# Fitting a nanobody to a helical site on a rubrerythrin domain

An aspartate, ringed by leucines, an isoleucine and charged neighbours, marks a helical site on a rubrerythrin diiron-binding domain-containing protein from an unclassified Candidatus Omnitrophota bacterium. Our binder is a 125-residue nanobody. Every structure and outcome here is computed, and none is measured.

Target sequence: MISKERLLAGLNESIYIEEGMITLYANFAKALLKETRDIEEKTKDKIIKLLSGLYRDSTRHKESIESLIKDITKSAINEY

Starting nanobody: QVQLVETGGGLVQTGGSLRLSCKASGRTSDDYSYGWFRQAPGKERDFVAKILSIMNLTTYADSVKGRFTISRDNASNMVYLLMNNLKPEDTAVYYCAADERARFALPGPEYYDYWGQGTQVTVSS

A model of the two together, with the target as the first chain:
Amino acid sequence: MISKERLLAGLNESIYIEEGMITLYANFAKALLKETRDIEEKTKDKIIKLLSGLYRDSTRHKESIESLIKDITKSAINEY
Amino acid sequence: QVQLVETGGGLVQTGGSLRLSCKASGRTSDDYSYGWFRQAPGKERDFVAKILSIMNLTTYADSVKGRFTISRDNASNMVYLLMNNLKPEDTAVYYCAADERARFALPGPEYYDYWGQGTQVTVSS
């Protein structure tokens, strides 16, 4: 059993982690595109494709957690 | 299938600005990359700018860097090219293109699956 406040705190921490990962993937892709050293353009595209998948997954996870936080916040239930 | 329609071309003085728009309709995705290309009379179709939708990654041809800005509005499926400080050398037919395979680092026109009809931009001296 967990209090509503503790549950919401944990879910908000999860959102913070997901936001950090989303930012990391986008920033890594930007840095890769600026790289002028011996990385082939085809290899850059492969890595960008992988980062796009990770970015999408983290975005969907964040949105699901946000929806759950909204539902819990509106609920009268105080123990979970 | 994706259909692309460009608008916003016209005649402008050297140093002027134009904004081109590209409406993408049909089956679109955040995974698509969109590009602007241009073709002057008697020349090959040259890369101008591209954007990968999902992470808003952009890249530009050296000749337009700092003057042109590509952007996308996912909600409206619009792709824009804001062209500032225009020069006579920018005179061309501008084409919007889409690549459903999300290739980004390879800027050649052979990597784009869908093309618009083009819009004329003329920069007078």
């Amino acid at each position: 059993m967990i209090s509503k406040e503790r549950l919401l705190a944990g879910l908000n921490e999860s959102i913070y982690i997901e936001e950090g990962m989303i930012t990391l993937y986008a920033n890594f892709a930007k840095a890769l595109l600026k790289e002028t050293r011996d990385i082939e353009e085809k290899t850059k595209d492969k890595i960008i494709k992988l980062l796009s998948g990770l970015y999408r997954d983290s975005t969907r996870h964040k949105e699901s957690i946000e929806s759950l936080i909204k539902d819990i916040t509106k609920s009268a239930i105080n123990e979970y | 299938q994706v259909q692309l329609v460009e608008t916003g071309g016209g005649l402008v003085q050297t140093g002027g600005s134009l904004r081109l728009s590209c409406k993408a309709s049909g089956r679109t995705s955040d995974d698509y990359s969109y590009g602007w290309f241009r073709q002057a009379p008697g020349k090959e179709r040259d890369f101008v700018a591209k954007i990968l939708s999902i992470m808003n990654l952009t890249t530009y041809a050296d000749s337009v860097k700092g003057r042109f800005t590509i952007s996308r509005d996912n909600a409206s499926n619009m792709v824009y090219l804001l062209m500032n400080n225009l020069k006579p050398e920018d005179t061309a037919v501008y084409y919007c293109a889409a690549d459903e395979r999300a290739r980004f680092a390879l800027p050649g026109p052979e990597y784009y699956d869908y093309w618009g009809q083009g819009t004329q931009v003329t920069v007078s001296s």

Numbering is sequential along each chain, without an antibody scheme. That aspartate, target Asp45, hydrogen-bonds to the backbone of the binder's CDR3 loop. The binder's CDR2 lays Ile54, Met55 and Leu57 against the helices, and its CDR1 pairs Asp31 with target Arg56. Each trial mutates the best binder so far, called the parent.

## R101G+A102G+A105F

Is R101G+A102G+A105F expected to enhance or reduce affinity? It is expected to enhance it, and the variant becomes the parent.

In CDR3, Ala105 packs only on target Glu41. Phe105 keeps the backbone bond to target Asp45 and spreads across target Leu32, Leu33, Glu41, Lys44, Asp45 and Ile48. Covering this partly greasy patch probably helps, although the glycines, with little direct contact, may contribute by letting the loop bend.

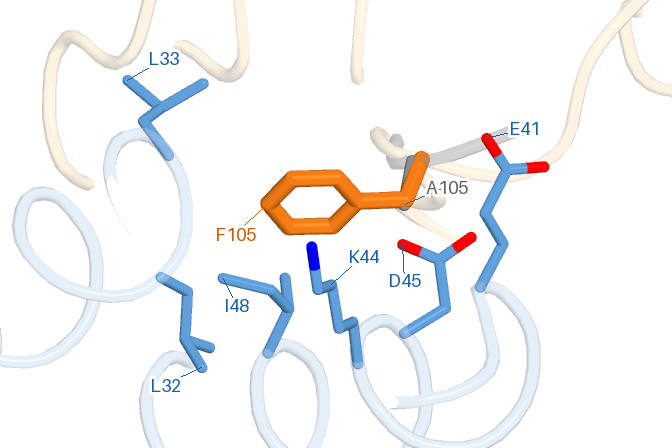
A105F with target Leu32, Leu33, Glu41, Lys44, Asp45 and Ile48, showing the old side chain in gray, the new in orange and the target's residues in blue. The close-ups each come from a single predicted structure, whose polar contacts are dashed; the text counts only contacts that most of the models share.

## G102D+R103L

Is G102D+R103L predicted to bind more strongly? No, it appears to bind far more weakly, with no reliable pose.

In the parent, Gly102 grazes target Ile48 and Arg103 rests on target Asp45. Adding an acid and removing a positive charge near that aspartate may be unfavourable.

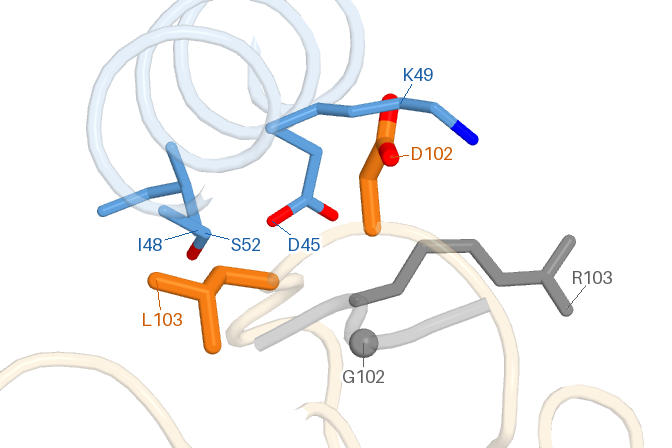
G102D+R103L laid onto the parent's pose, near target Asp45, Ile48, Lys49 and Ser52.

## F105A+P107Y

Before ordering F105A+P107Y, should you expect better or worse binding than the parent's? Worse; predicted binding drops.

Ala105 packs only on target Lys44 and Asp45, and binder Leu106 loses a backbone bond to that aspartate. Position 107 makes no lasting contact either way, so the missing ring is the likelier cause.

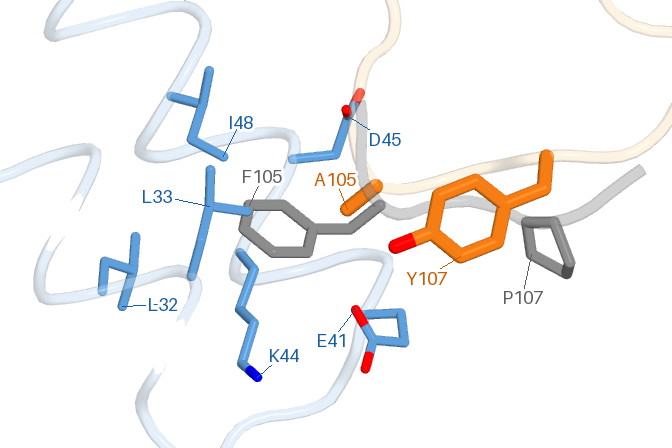
F105A+P107Y with target Leu32, Leu33, Glu41, Lys44, Asp45 and Ile48.

## L52M+I54V+F105R+P107T

Is L52M+I54V+F105R+P107T predicted to be a poorer binder than the parent? Yes, far poorer.

Arg105 gains a salt bridge to target Glu41, but sits near the like-charged target Lys44 and lets go of target Leu32 and Ile48. In CDR2, Met52 packs on target Ile48, while the shorter Val54 loses target Arg56 and a backbone bond to target Tyr55. The gains apparently cannot cover these losses.

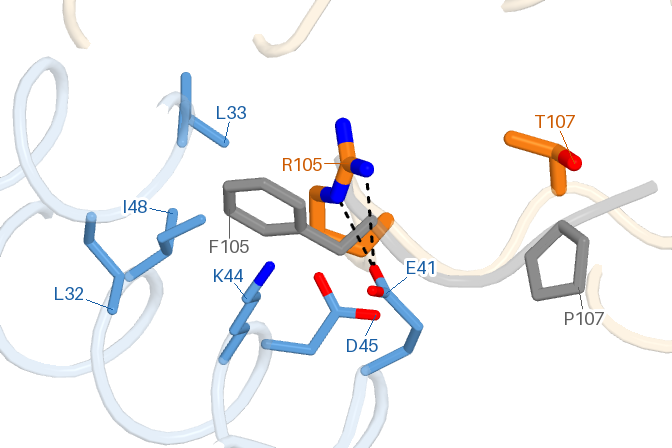
F105R+P107T with target Leu32, Glu41, Lys44, Asp45 and Ile48.

## M55T+P107S

How does predicted affinity change with M55T+P107S? It falls sharply, and the pose becomes uncertain.

The parent's Met55 nestles among target Ala26, Ala29, Leu51, Ser52 and Tyr55. A short, polar threonine probably fills this hollow poorly, though losing the proline could also loosen CDR3.

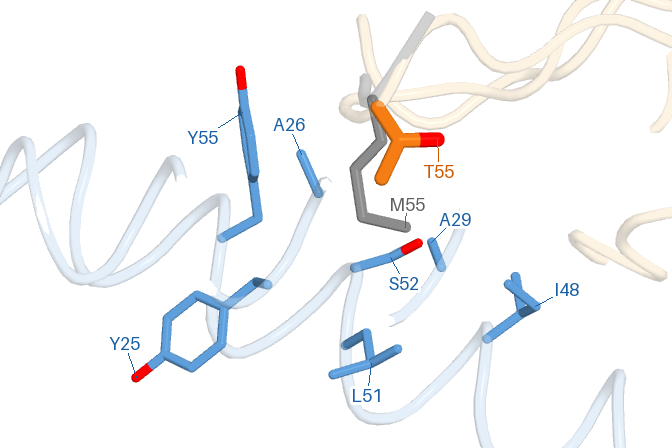
M55T laid onto the parent's pose, among target Ala26, Ala29, Leu51, Ser52 and Tyr55.

## L52K+G102H+F104W+F105V

Is L52K+G102H+F104W+F105V expected to enhance or reduce affinity? It is expected to reduce it.

Trp104 adds contact with target Ile48, but Lys52 and His102 give up light touches there, and Val105 keeps only target Glu41. The backbone bonds from binder positions 105 and 106 to target Asp45 also vanish. Again, a small residue at 105 seems to leave its patch uncovered.

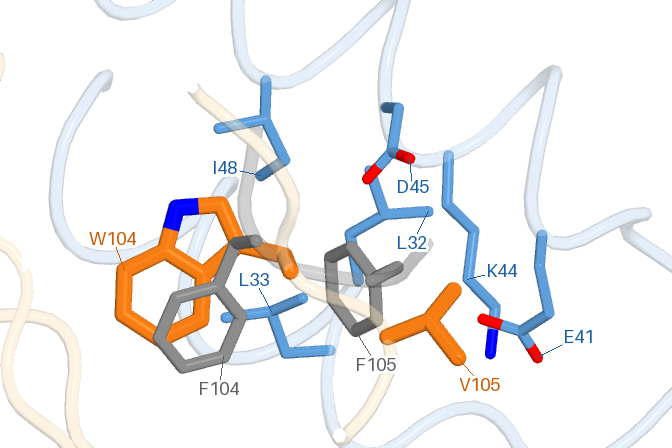
F104W+F105V with target Leu32, Leu33, Glu41, Asp45 and Ile48.

## M55L+F104I

Is M55L+F104I predicted to bind more strongly? Yes, it appears to, and both mutations are carried forward.

Leu55 trades target Ala26 for Ile48 while keeping the rest of the hollow. Ile104 retains target Leu33 and the backbone bond to target Asp45, and it too reaches target Ile48. Branched hydrophobic side chains from separate loops now meet on one greasy residue, a plausible source of the gain, though neither mutation is tested alone.

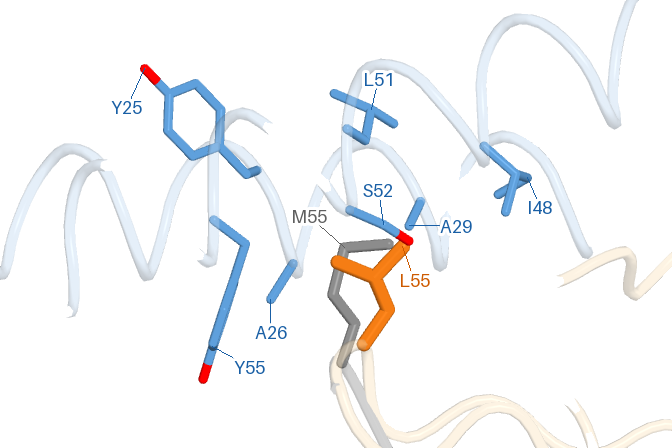
M55L among target Ala26, Ala29, Ile48, Leu51, Ser52 and Tyr55.

## D30Y+R103K

If you order D30Y+R103K, should you expect better or worse binding? Much worse; the prediction yields no dependable pose.

The parent's Asp30, in CDR1, has no steady partner, and lysine preserves the charge of Arg103 beside target Asp45. These contacts do not explain the drop.

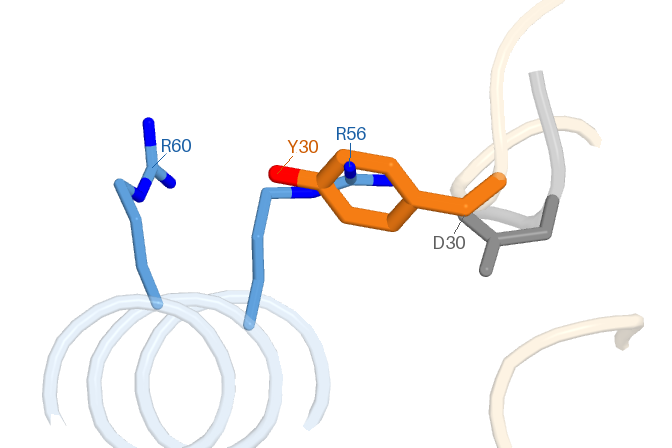
D30Y laid onto the parent's pose, near target Arg56 and Arg60.

## D30Y+N56W

Is D30Y+N56W a poorer binder in the model? Yes, far poorer, again without a trustworthy pose.

The parent's Asn56 only brushes target Lys30. A bulky tryptophan might disturb CDR2, but its effect cannot be separated from the tyrosine's.

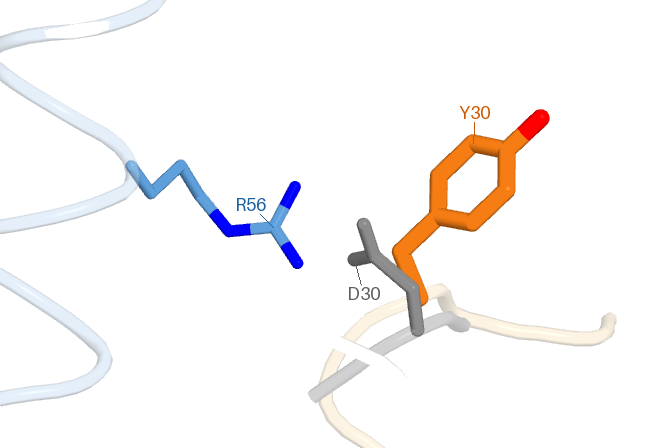
D30Y laid onto the parent's pose, beside target Arg56.

## N56D+F105M

What happens to predicted affinity with N56D+F105M? It holds about steady, and the parent stays.

Asp56 brushes target Lys30 just as asparagine does. Met105 loses target Leu32 and Ile48 but keeps the other contacts, including the backbone bond, while binder Leu57 picks up target Leu33 and Ile48. A long nonpolar side chain seems able to stand in for the ring.

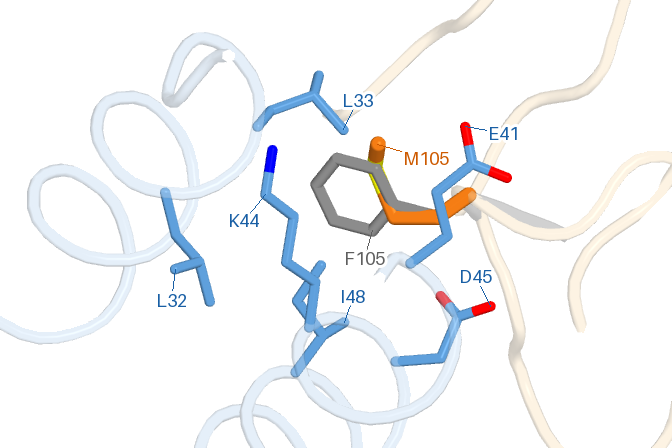
F105M with target Leu32, Leu33, Glu41, Lys44, Asp45 and Ile48.

## S29T+L57D

Is S29T+L57D expected to enhance or reduce affinity? It is expected to reduce it greatly, leaving the pose unresolved.

The parent's Ser29 has no steady contact, whereas its Leu57 lies on target Ala29 and Lys30. Although aspartate could in principle pair with that lysine, replacing nonpolar packing with a charge probably costs more.

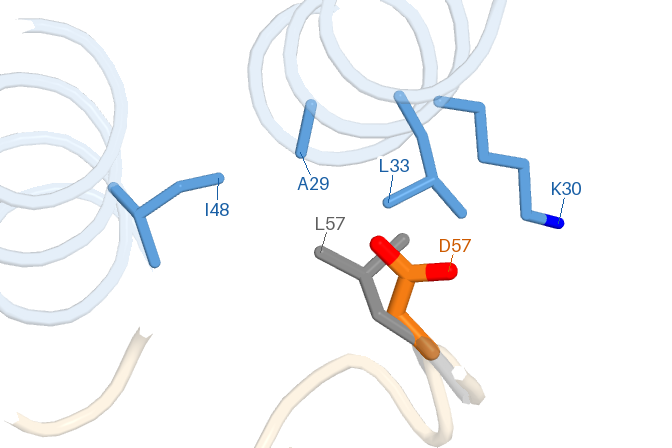
L57D laid onto the parent's pose, near target Ala29, Lys30, Leu33 and Ile48.

## L52Y+L55W+F105I

Is L52Y+L55W+F105I predicted to bind more strongly? No, far more weakly, with no convincing placement.

The parent's Leu52 skims target Ile48 and Ser52, and its Leu55 already occupies the hollow. Large rings may crowd this region, while isoleucine at 105 may cover less than phenylalanine.

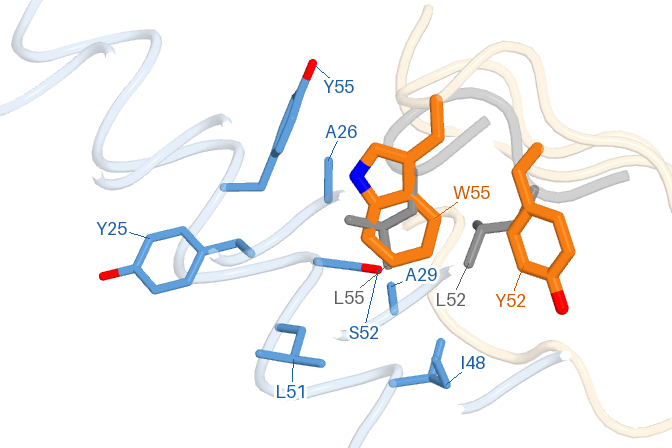
L52Y+L55W with target Ala29, Ile48, Leu51, Ser52 and Tyr55.

## L55R+I104Q+F105K

Would an order for L55R+I104Q+F105K be expected to bring a better or worse binder? Much worse; no reliable pose emerges.

All the replaced residues pack on target Ile48 in the parent. Charged and polar side chains probably pay to shed water there without restoring that hydrophobic contact.

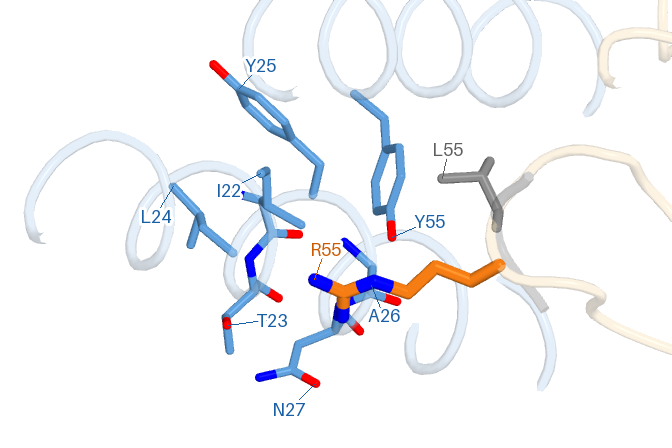
L55R laid onto the parent's pose, with target Ile22, Tyr25, Ala26 and Tyr55.

## I54F+L106A

Is I54F+L106A predicted to be a poorer binder? Yes, by a wide margin, and its pose is uncertain.

The parent's Ile54 fits against target Ser52, Tyr55 and Arg56, and its Leu106 covers target Glu41 and Lys42. Extra bulk at the first position or lost packing at the second could be responsible.

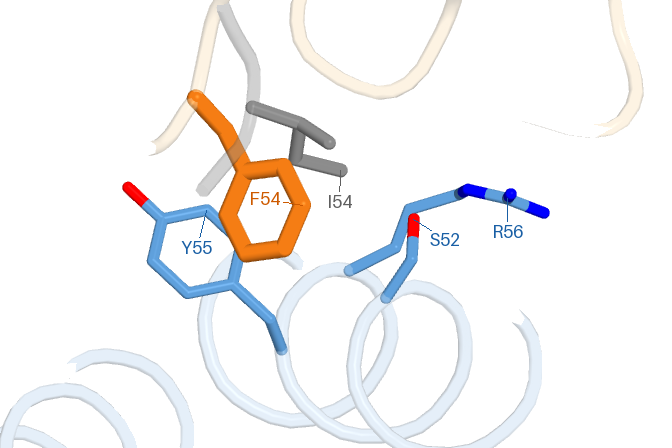
I54F beside target Ser52, Tyr55 and Arg56.

## D30Y+Y32T+R103K+P107K

How does predicted affinity respond to D30Y+Y32T+R103K+P107K? It rises, and this variant becomes the parent.

Tyr30 now lies on target Ser52, Gly53 and Arg56, where glycine's lack of a side chain may make room for a ring. Binder Asp31 switches its salt bridge from target Arg56 to Lys49, and Lys103 still rests on target Asp45.

D30Y+R103K alone fares badly on the same parent, so the difference lies with Thr32, Lys107 or both. Neither has a steady target contact; they may act through loop shape.

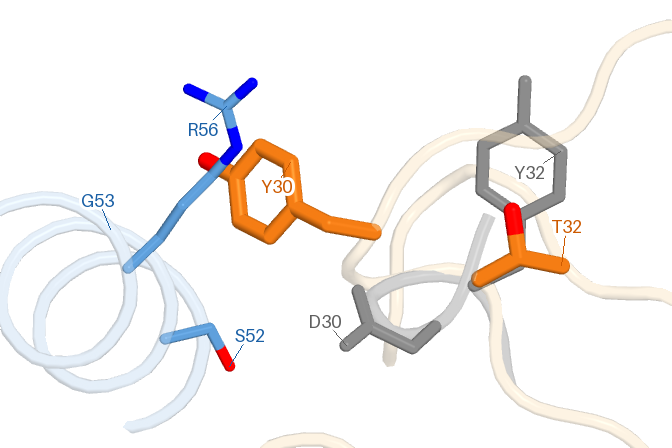
D30Y+Y32T with target Ser52, Gly53 and Arg56.

## L57Y+T58G+F105N+L106Y

Is L57Y+T58G+F105N+L106Y expected to enhance or reduce affinity? It is expected to reduce it steeply, with no settled pose.

The parent's Leu57, Thr58 and Phe105 all meet target Leu33, Thr58 only lightly, and its Leu106 covers target Glu41 and Lys42. A small, polar asparagine probably suits position 105 poorly, but any of these mutations could contribute.

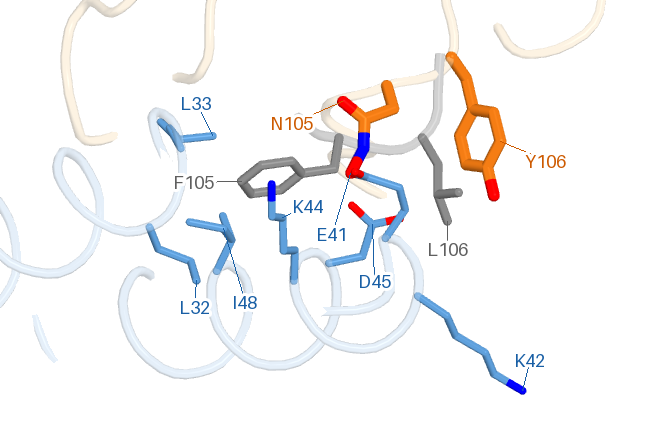
F105N+L106Y with target Leu33, Glu41, Lys42, Asp45 and Ile48.

## E100Q+K103H

Is E100Q+K103H predicted to bind more strongly? No, it appears comparable, so the parent stays.

Gln100 grazes target Lys49 as glutamate does, and His103 takes over the packing on target Asp45. Neither original charge seems essential when both are changed together.

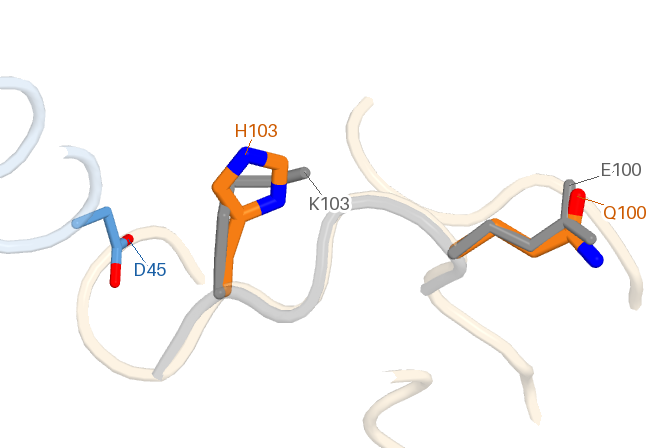
E100Q+K103H beside target Asp45.

## What this target wants from a binder

The best design comes from the D30Y+Y32T+R103K+P107K trial and also carries R101G+A102G+A105F and M55L+F104I. It is predicted to bind far better than the starting nanobody, with a confidently modelled interface.

Final nanobody: QVQLVETGGGLVQTGGSLRLSCKASGRTSYDTSYGWFRQAPGKERDFVAKILSILNLTTYADSVKGRFTISRDNASNMVYLLMNNLKPEDTAVYYCAADEGGKIFLKGPEYYDYWGQGTQVTVSS

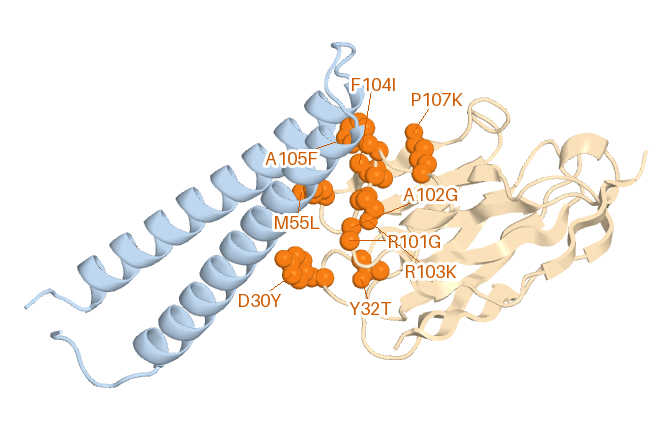
The whole final complex, with the target in pale blue, the binder in pale orange and side chains that differ from the start as orange spheres.

The predictions favor a CDR3 whose backbone at positions 104 to 106 hydrogen-bonds to target Asp45, while its side chains cover the surrounding surface. That means isoleucine at 104 against target Leu33 and Ile48, a large nonpolar residue at 105 (phenylalanine, or perhaps methionine), and leucine at 106. Position 103 accepts arginine, lysine or histidine, depending on context.

In CDR2, they favor medium-sized aliphatic side chains: Ile54 against target Ser52 and Tyr55, Leu55 in the hollow by target Leu51, and Leu57 over target Ala29 and Leu33. In CDR1, they favor Asp31 paired with target Lys49 and Tyr30 over target Gly53, although that tyrosine helps form a better predicted binder only in the company of Thr32 and Lys107.

The predictions argue against small or polar residues at binder positions 55 and 105, charges at 55, 57 and 105, and bulky rings in CDR2. Because every trial combines mutations, each of these preferences remains an inference.